Editing a nanobody against a bacterial DUF2218 domain-containing protein

The starting design was a 113-residue nanobody, modelled against the strands of a bacterial DUF2218 domain-containing protein and touching them with its framework and all three CDR loops. Nothing was measured in a lab: every structure and outcome here was computed.

Target sequence: MPTSTAAVATDRGGRYIKQLCSHFSKKAESVYDESSGHTVFEFGEARMTATDTELRLEVSAADEPLLGRVEYVVADHLERFAARDGLTVEWRRDT

Starting design: QVQLQESGGGLVQPGGSLRLSCAASGTSNTFRLAGWYRQAPGKERELVASITLSGSTFYAESVEGRFTISRDNVKNTLYLQMNSLKPEDTAMYYCRDARDGSWGQGTQVTVSS

The two are predicted to dock like this:
């Protein structure tokens, strides 16, 4: 199953997990707490873990076009929620 | 609409094992995304593990390698196998479907030091 990962330097990772999962629950299903989250979309899924210094993201999908869609949806929303912090998400795919 | 009932908790020594069960009743196979949470006294509930209908899993770092979440779609049951238990795992354990807004009574796990 194609996967992609990102590690985003932030001390607000838990806040962003709650924002992402709460927002995604409108059209997807999420389970989450203060430091972790797992979201299932029709087109793939995302796993999120926060430490004091880092938000770790792992996304996966059935094929690479769908993986790109999950990457875009997650990164776009995070970057909008974190606009004042200037965060960008750089994905690394398994090869 | 779905009723969830946790069981399998108990008192164990450090290094011991327990298997928690979560039986679902209601209209259908509703564990599309489901998980186990735990809450120790004075702490907030934390997500311990989750599993999708397709079998994809997530684990909190504090339990990865020691706990295994699984499901039986015929019995509509969710399990948590807990190995190498530590006193820090002492908590009330709850299962939950991602769509369910309510919490059950849970099952107590106590690991004596």
């Amino acid at each position: 199953m194609p996967t992609s990962t990102a590690a985003v330097a932030t001390d607000r990772g838990g806040r962003y997990i709650k924002q992402l999962c709460s927002h995604f629950s409108k059209k997807a299903e999420s389970v989450y707490d203060e430091s972790s989250g797992h979201t299932v979309f029709e087109f793939g899924e995302a796993r999120m873990t926060a430490t004091d210094t880092e938000l770790r993201l792992e996304v996966s999908a059935a094929d690479e076009p769908l993986l790109g869609r999950v990457e875009y949806v997650v990164a776009d929303h995070l970057e909008r929620f974190a606009a004042r912090d200037g965060l960008t998400v750089e994905w690394r795919r398994d090869t | 609409q779905v009723q969830l009932q946790e069981s399998g908790g108990g008192l164990v020594q450090p290094g011991g094992s327990l298997r928690l069960s979560c039986a679902a009743s209601g209209t259908s196979n509703t564990f599309r995304l489901a998980g186990w949470y735990r809450q120790a006294p004075g702490k907030e509930r934390e997500l311990v593990a989750s599993i999708t209908l397709s079998g994809s899993t997530f684990y909190a770092e504090s339990v990865e390698g020691r706990f295994t979440i699984s499901r039986d779609n015929v019995k509509n049951t969710l399990y948590l196998q807990m190995n190498s238990l530590k006193p820090e795992d002492t908590a009330m354990y709850y299962c939950r479907d991602a769509r369910d807004g309510s919490w059950g009574q849970g099952t107590q796990v106590t690991v004596s030091s």

Numbering is sequential along each chain, without an antibody scheme. Binder L33 and L47 lay along target residues E29 to D33, while CDR2 met target H38, V40, E45 and R47. Binder R32 and R99 formed salt bridges with target E29. Each design was built on and compared with the best so far, called the reference, and its edits were carried forward only where stated.

S50A, in CDR2, removed a hydroxyl that had hydrogen-bonded to target H38. Predicted binding moved sharply downward. The nanobody could no longer be placed reliably, suggesting that this small polar contact helped to seat it.

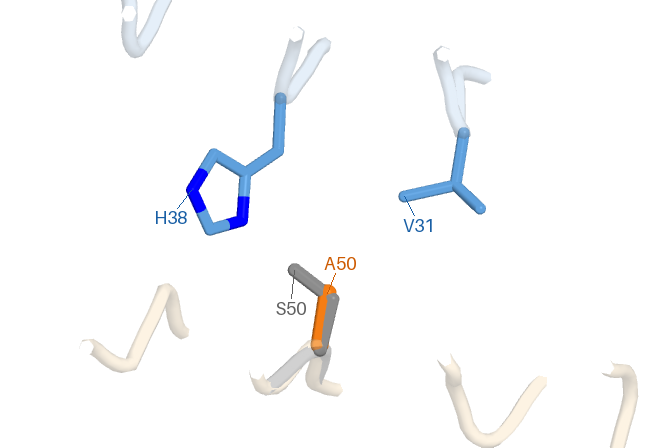
S50A overlaid on the earlier pose near target V31 and H38, with the old side chain gray, the new one orange and target residues blue. These views use one predicted model apiece and draw its polar contacts as dashes; the text goes by what most predictions agree on, which may be fewer bonds.

S56N put an amide in place of a CDR2 hydroxyl that had hydrogen-bonded to target E45. The swap left a much weaker predicted binder, with no trustworthy placement. Asparagine can also donate a hydrogen bond, but its length and geometry may have suited the site less well.

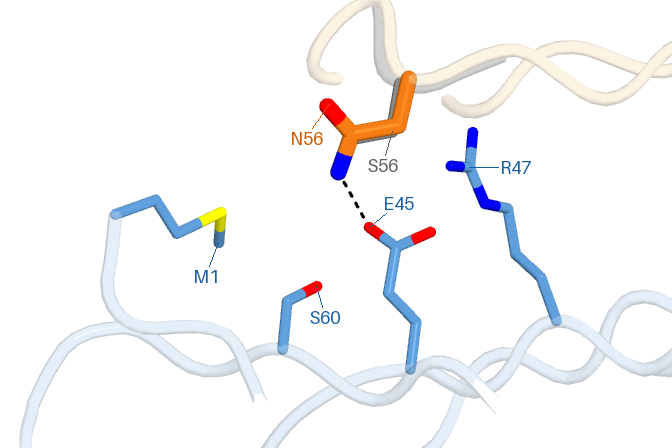
S56N with target E45 and R47.

G101K added a lysine at a CDR3 position that had no consistent target contact. Carrying it, the nanobody was predicted to bind better, and this design became the reference. The lysine made no lasting contact either. Its positive charge may have complemented the acidic target from a distance.

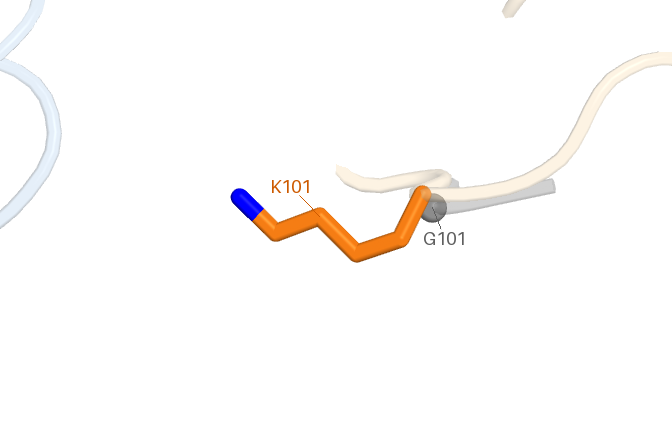
G101K, with no target residue close enough to draw.

N29S shortened a CDR1 side chain that had no regular partner on the target. Predicted binding held steady, and the reference stood. Serine also stayed out of contact, which probably explained the indifference.

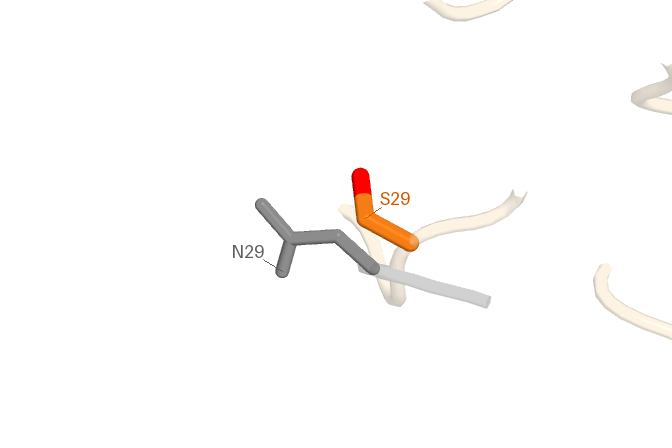
N29S, with no target residue in view.

S50Y and F58P changed two CDR2 residues: the serine bonded to target H38, and a phenylalanine resting against target S36, H38 and R47. The modelled complex appeared far less stable than the reference, and its arrangement was uncertain. Tyrosine may have crowded the histidine, or proline may have distorted the binder backbone, but the effects could not be separated.

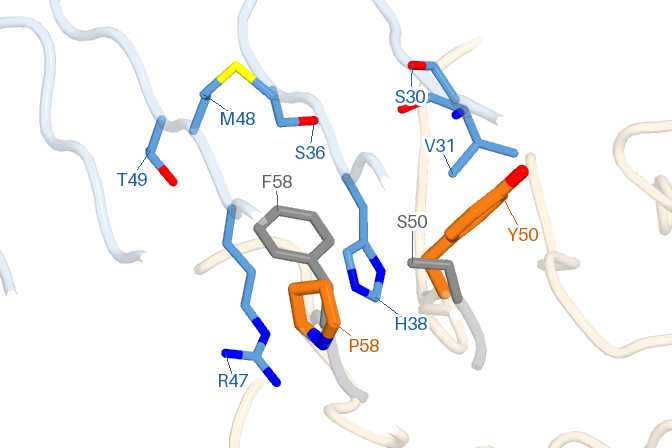
S50Y and F58P overlaid on the earlier pose, with target V31, S36, H38 and R47.

L33E put an acid in place of the CDR1 leucine nestled among target E29, S30, V31, H38 and V40. The prediction was a greatly weakened interface, with no dependable binding position. A carboxylate was probably a poor match for two valines and a neighbouring glutamate.

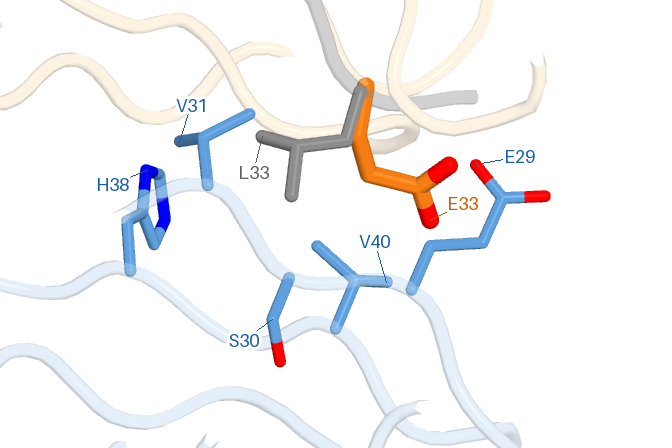
L33E overlaid on the earlier pose, with target E29, V31, H38 and V40.

T52F and S56R enlarged two CDR2 residues. In the reference, the threonine touched target V40 and the serine hydrogen-bonded to target E45 and R47. Predicted binding went steeply downward, and no clear placement emerged. The ring may have been too bulky, or the new arginine may have been repelled by target R47.

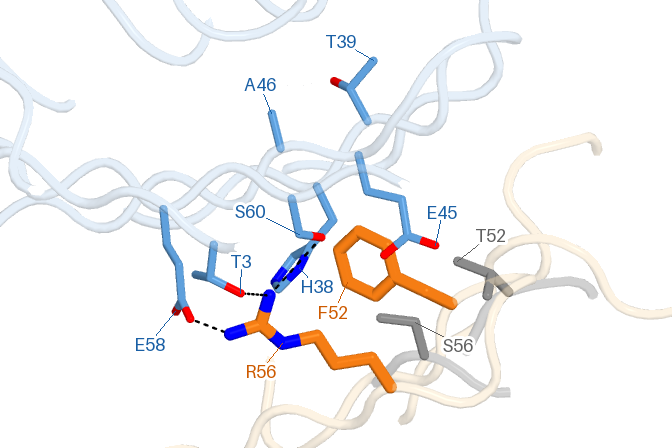
T52F and S56R with target H38, T39 and E45.

A98W placed a large ring in CDR3, where alanine had only grazed target E29, S30 and V31. Swapping it in gave a far weaker predicted binder. Tryptophan lay against target E29, and binder L33 gained a backbone hydrogen bond to that glutamate, but binder R99 stopped packing there and binder D97 was no longer nearby. The bulk probably displaced the neighbouring part of CDR3.

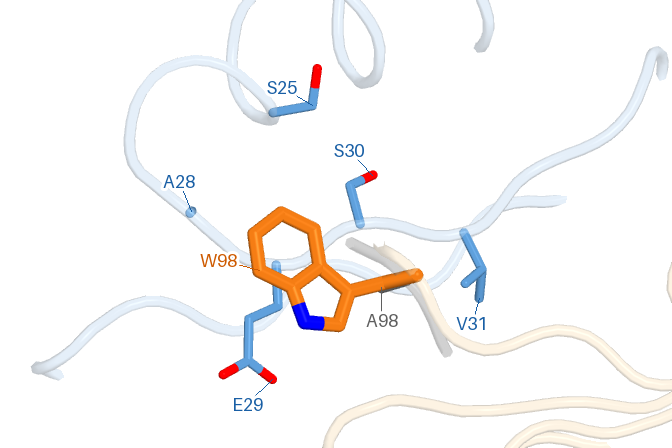
A98W with target S25, E29, S30 and V31.

L33F replaced the leucine lying on target V31, V40 and their neighbours with an aromatic residue. Carrying it, the nanobody was expected to bind much worse than the reference, and its position was unresolved. Together with L33E, this suggested that the site needed leucine's size and shape as well as its hydrophobicity.

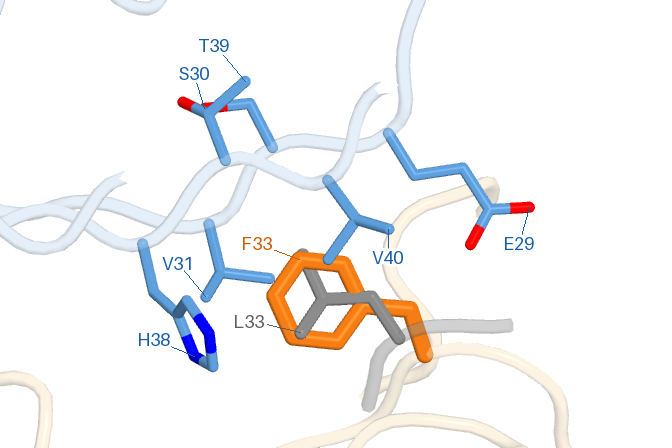
L33F with target E29, V31, H38 and V40.

T57I changed a CDR2 residue whose backbone hydrogen-bonded to target R47, while A98S added a hydroxyl to the alanine skimming target E29 to V31. Predicted binding deteriorated greatly. Isoleucine only brushed target R47, and serine touched and hydrogen-bonded to target E29. Binder Y37 lost its bond to the target Y32 backbone, and binder R99 its packing on target E29. Such scattered losses suggested that the nanobody had shifted, through either edit or both.

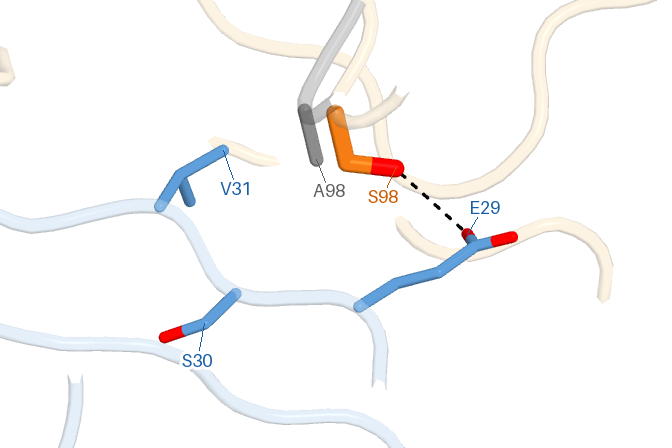
A98S with target E29, S30 and V31.

R32G removed a CDR1 side chain that, in the reference, lay against target E29 and hydrogen-bonded to the target F41 backbone. The modelled complex appeared about as stable as before, and the edit was not adopted. Glycine hardly reached target E29, but binder L33 gained a backbone hydrogen bond to it, perhaps offsetting the loss.

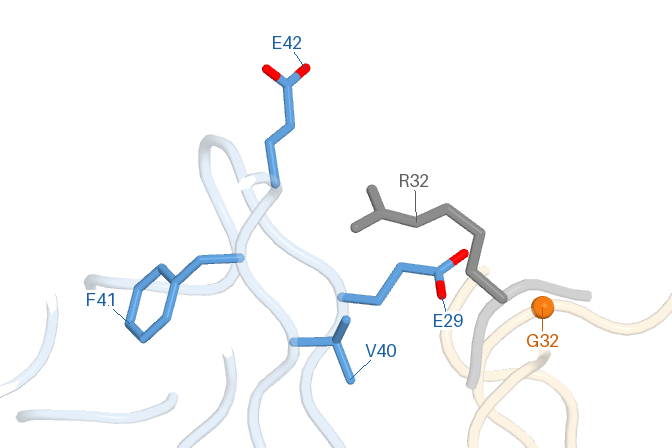
R32G with target E29, V40 and F41.

F58L exchanged the ring resting on target S36, H38 and R47 for a smaller, branched side chain. In the prediction this strengthened the interface, and it joined G101K in the reference. Leucine kept the contacts with target H38 and R47. Binder S50 and T52 now packed against that histidine too, and T52 hydrogen-bonded to target E45, so the smaller residue probably let CDR2 settle closer.

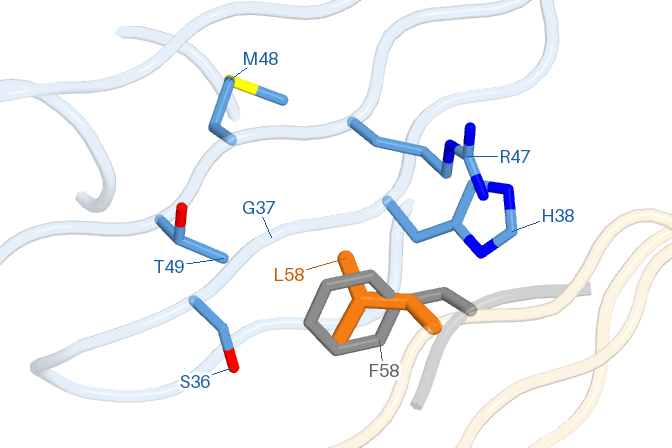
F58L with target S36, H38 and R47.

R32G and L53R removed an arginine then salt-bridged to target E29 and added one in CDR2, where leucine had no persistent contact. Predicted binding moved upward, and both edits entered the reference. Binder R53 and R99 formed salt bridges with target E29, and the binder L33 backbone bonded to it. Binder S56 gained a bond to target R47, while binder T52 and S54 lost theirs to target E45. Since R32G alone had been neutral on an earlier reference, the new arginine likely contributed, perhaps using room left by the old one.

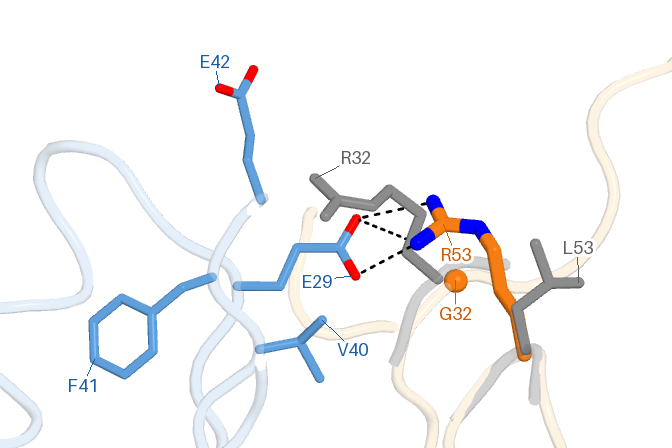
R32G and L53R with target E29, V40, F41 and E42.

R53S and A98G trimmed two binder residues that met target E29, the first through a salt bridge and the second by packing. The swaps left a far weaker predicted binder that could not be reliably positioned. Losing the charge pair, loosening CDR3 with glycine, or both could have been responsible.

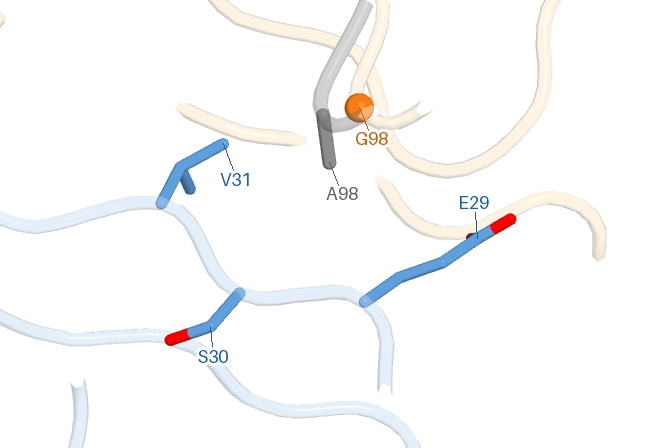
A98G overlaid on the earlier pose, with target E29, S30 and V31.

S56N and T57Q introduced amides where serine had bonded to target E45 and R47, and the threonine backbone to that same arginine. Carrying both, the nanobody was predicted to bind worse than the reference. Glutamine kept the backbone bond, while asparagine bonded only to target E45. Binder T52 and S54 regained bonds to that glutamate, but binder S50 lost its packing on target H38. Asparagine could thus be accommodated in this setting, though apparently with a poorer fit for CDR2.

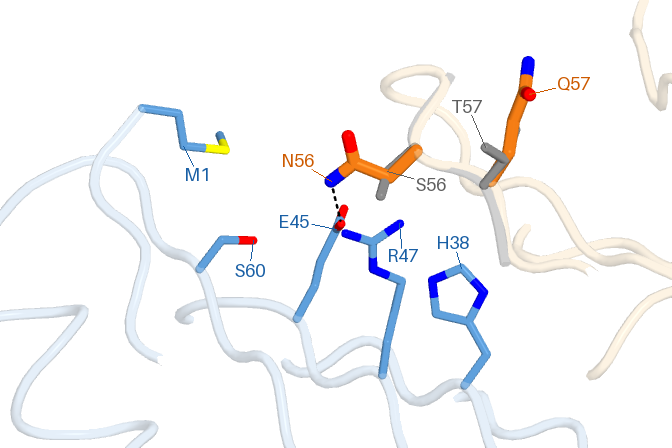
S56N and T57Q with target H38, E45 and R47.

S50H put a ring in place of the serine that touched and hydrogen-bonded to target H38. Computed binding deteriorated severely, leaving no convincing placement. Taken with the alanine and tyrosine designs, this suggested a need for a side chain both small and polar.

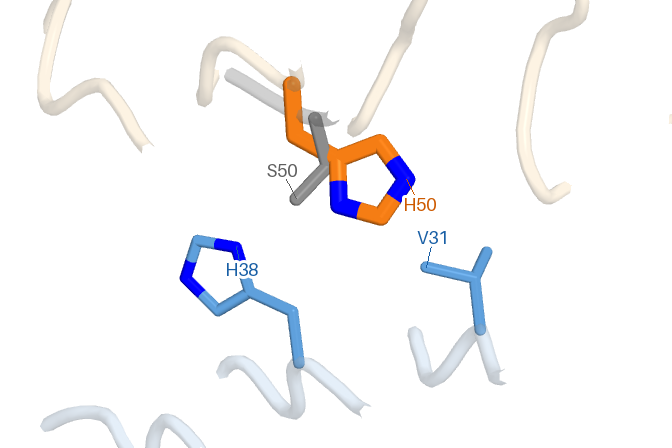
S50H with target V31 and H38.

S54G removed a CDR2 side chain with no consistent target contact in the reference. The modelled complex appeared about equally stable, and the reference was retained. Glycine made no regular contact either. Binder S56 lost its hydrogen bond to target R47, which suggested that this bond was dispensable.

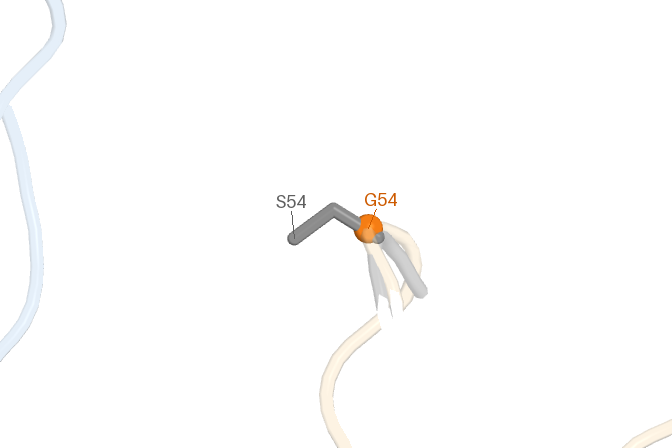
S54G, with no target residue near enough to show.

D100T removed a negative charge from a CDR3 position without a lasting target contact. The prediction was a stronger interface, and the design became the reference. Threonine also stayed out of contact. Binder Y37 gained packing on target V31, while binder L47 lost contact with target S36 and binder R99 lost its salt bridge to target E29. These changes did not clearly explain the gain, though reduced repulsion from the acidic target was plausible.

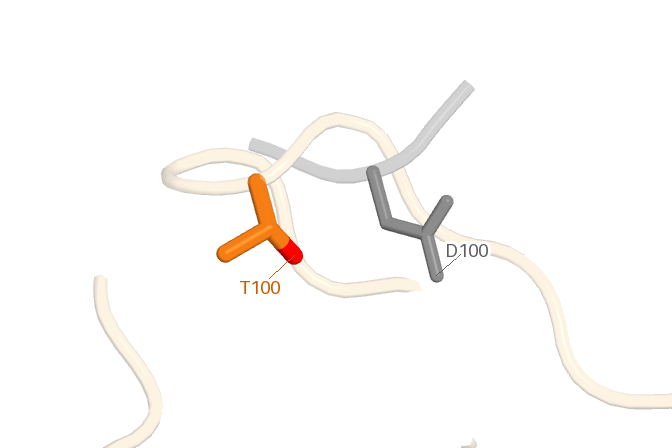
D100T, with no target residue in view.

R53L and K101G restored two starting residues, replacing the arginine paired with target E29 and a lysine that just brushed target S25. Predicted binding moved downward. Neither restored residue kept a regular contact. The lost salt bridge and the lower positive charge were likely causes, though each edit's share was unknown.

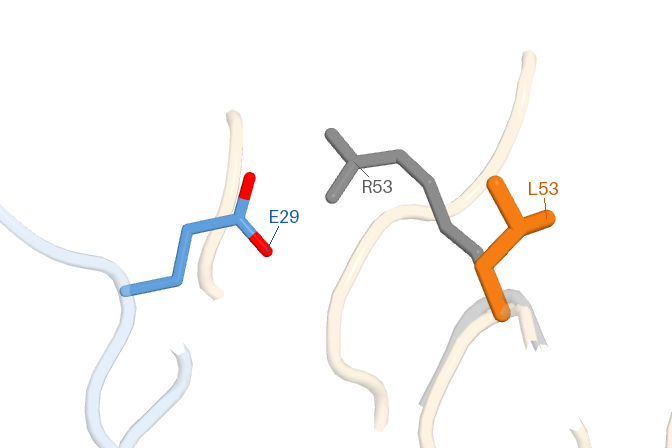
R53L with target E29.

The best design overall carried R32G, L53R, F58L, D100T and G101K. It was predicted to bind far better than the starting design, with a confidently modelled interface.

Final design: QVQLQESGGGLVQPGGSLRLSCAASGTSNTFGLAGWYRQAPGKERELVASITRSGSTLYAESVEGRFTISRDNVKNTLYLQMNSLKPEDTAMYYCRDARTKSWGQGTQVTVSS

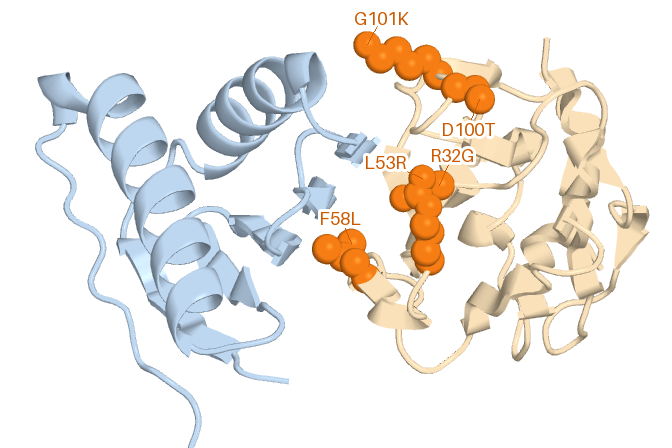
The whole final complex, with the target pale blue, the binder pale orange and side chains that differ from the start as orange spheres.

Against this target, the predictions favored a close fit of modest side chains around target V31, H38 and V40: leucine at binder position 33, a small hydrogen-bonding serine at 50, and leucine over phenylalanine at 58. They also favored serine at 56, facing target E45. Binder T52, T57 and A98 were best left in place, although the threonines were edited only alongside other residues. Framework Y37 and L47 held target V31 to D33 and were never varied.

Around that core, the predictions favored an arginine at binder position 53 to pair with target E29, accompanied by glycine at 32, and a more positive CDR3 through T100 and K101. They disfavored an acid or an aromatic ring at binder position 33, losing the serine at 50, longer side chains at 56 and a bulky ring at 98.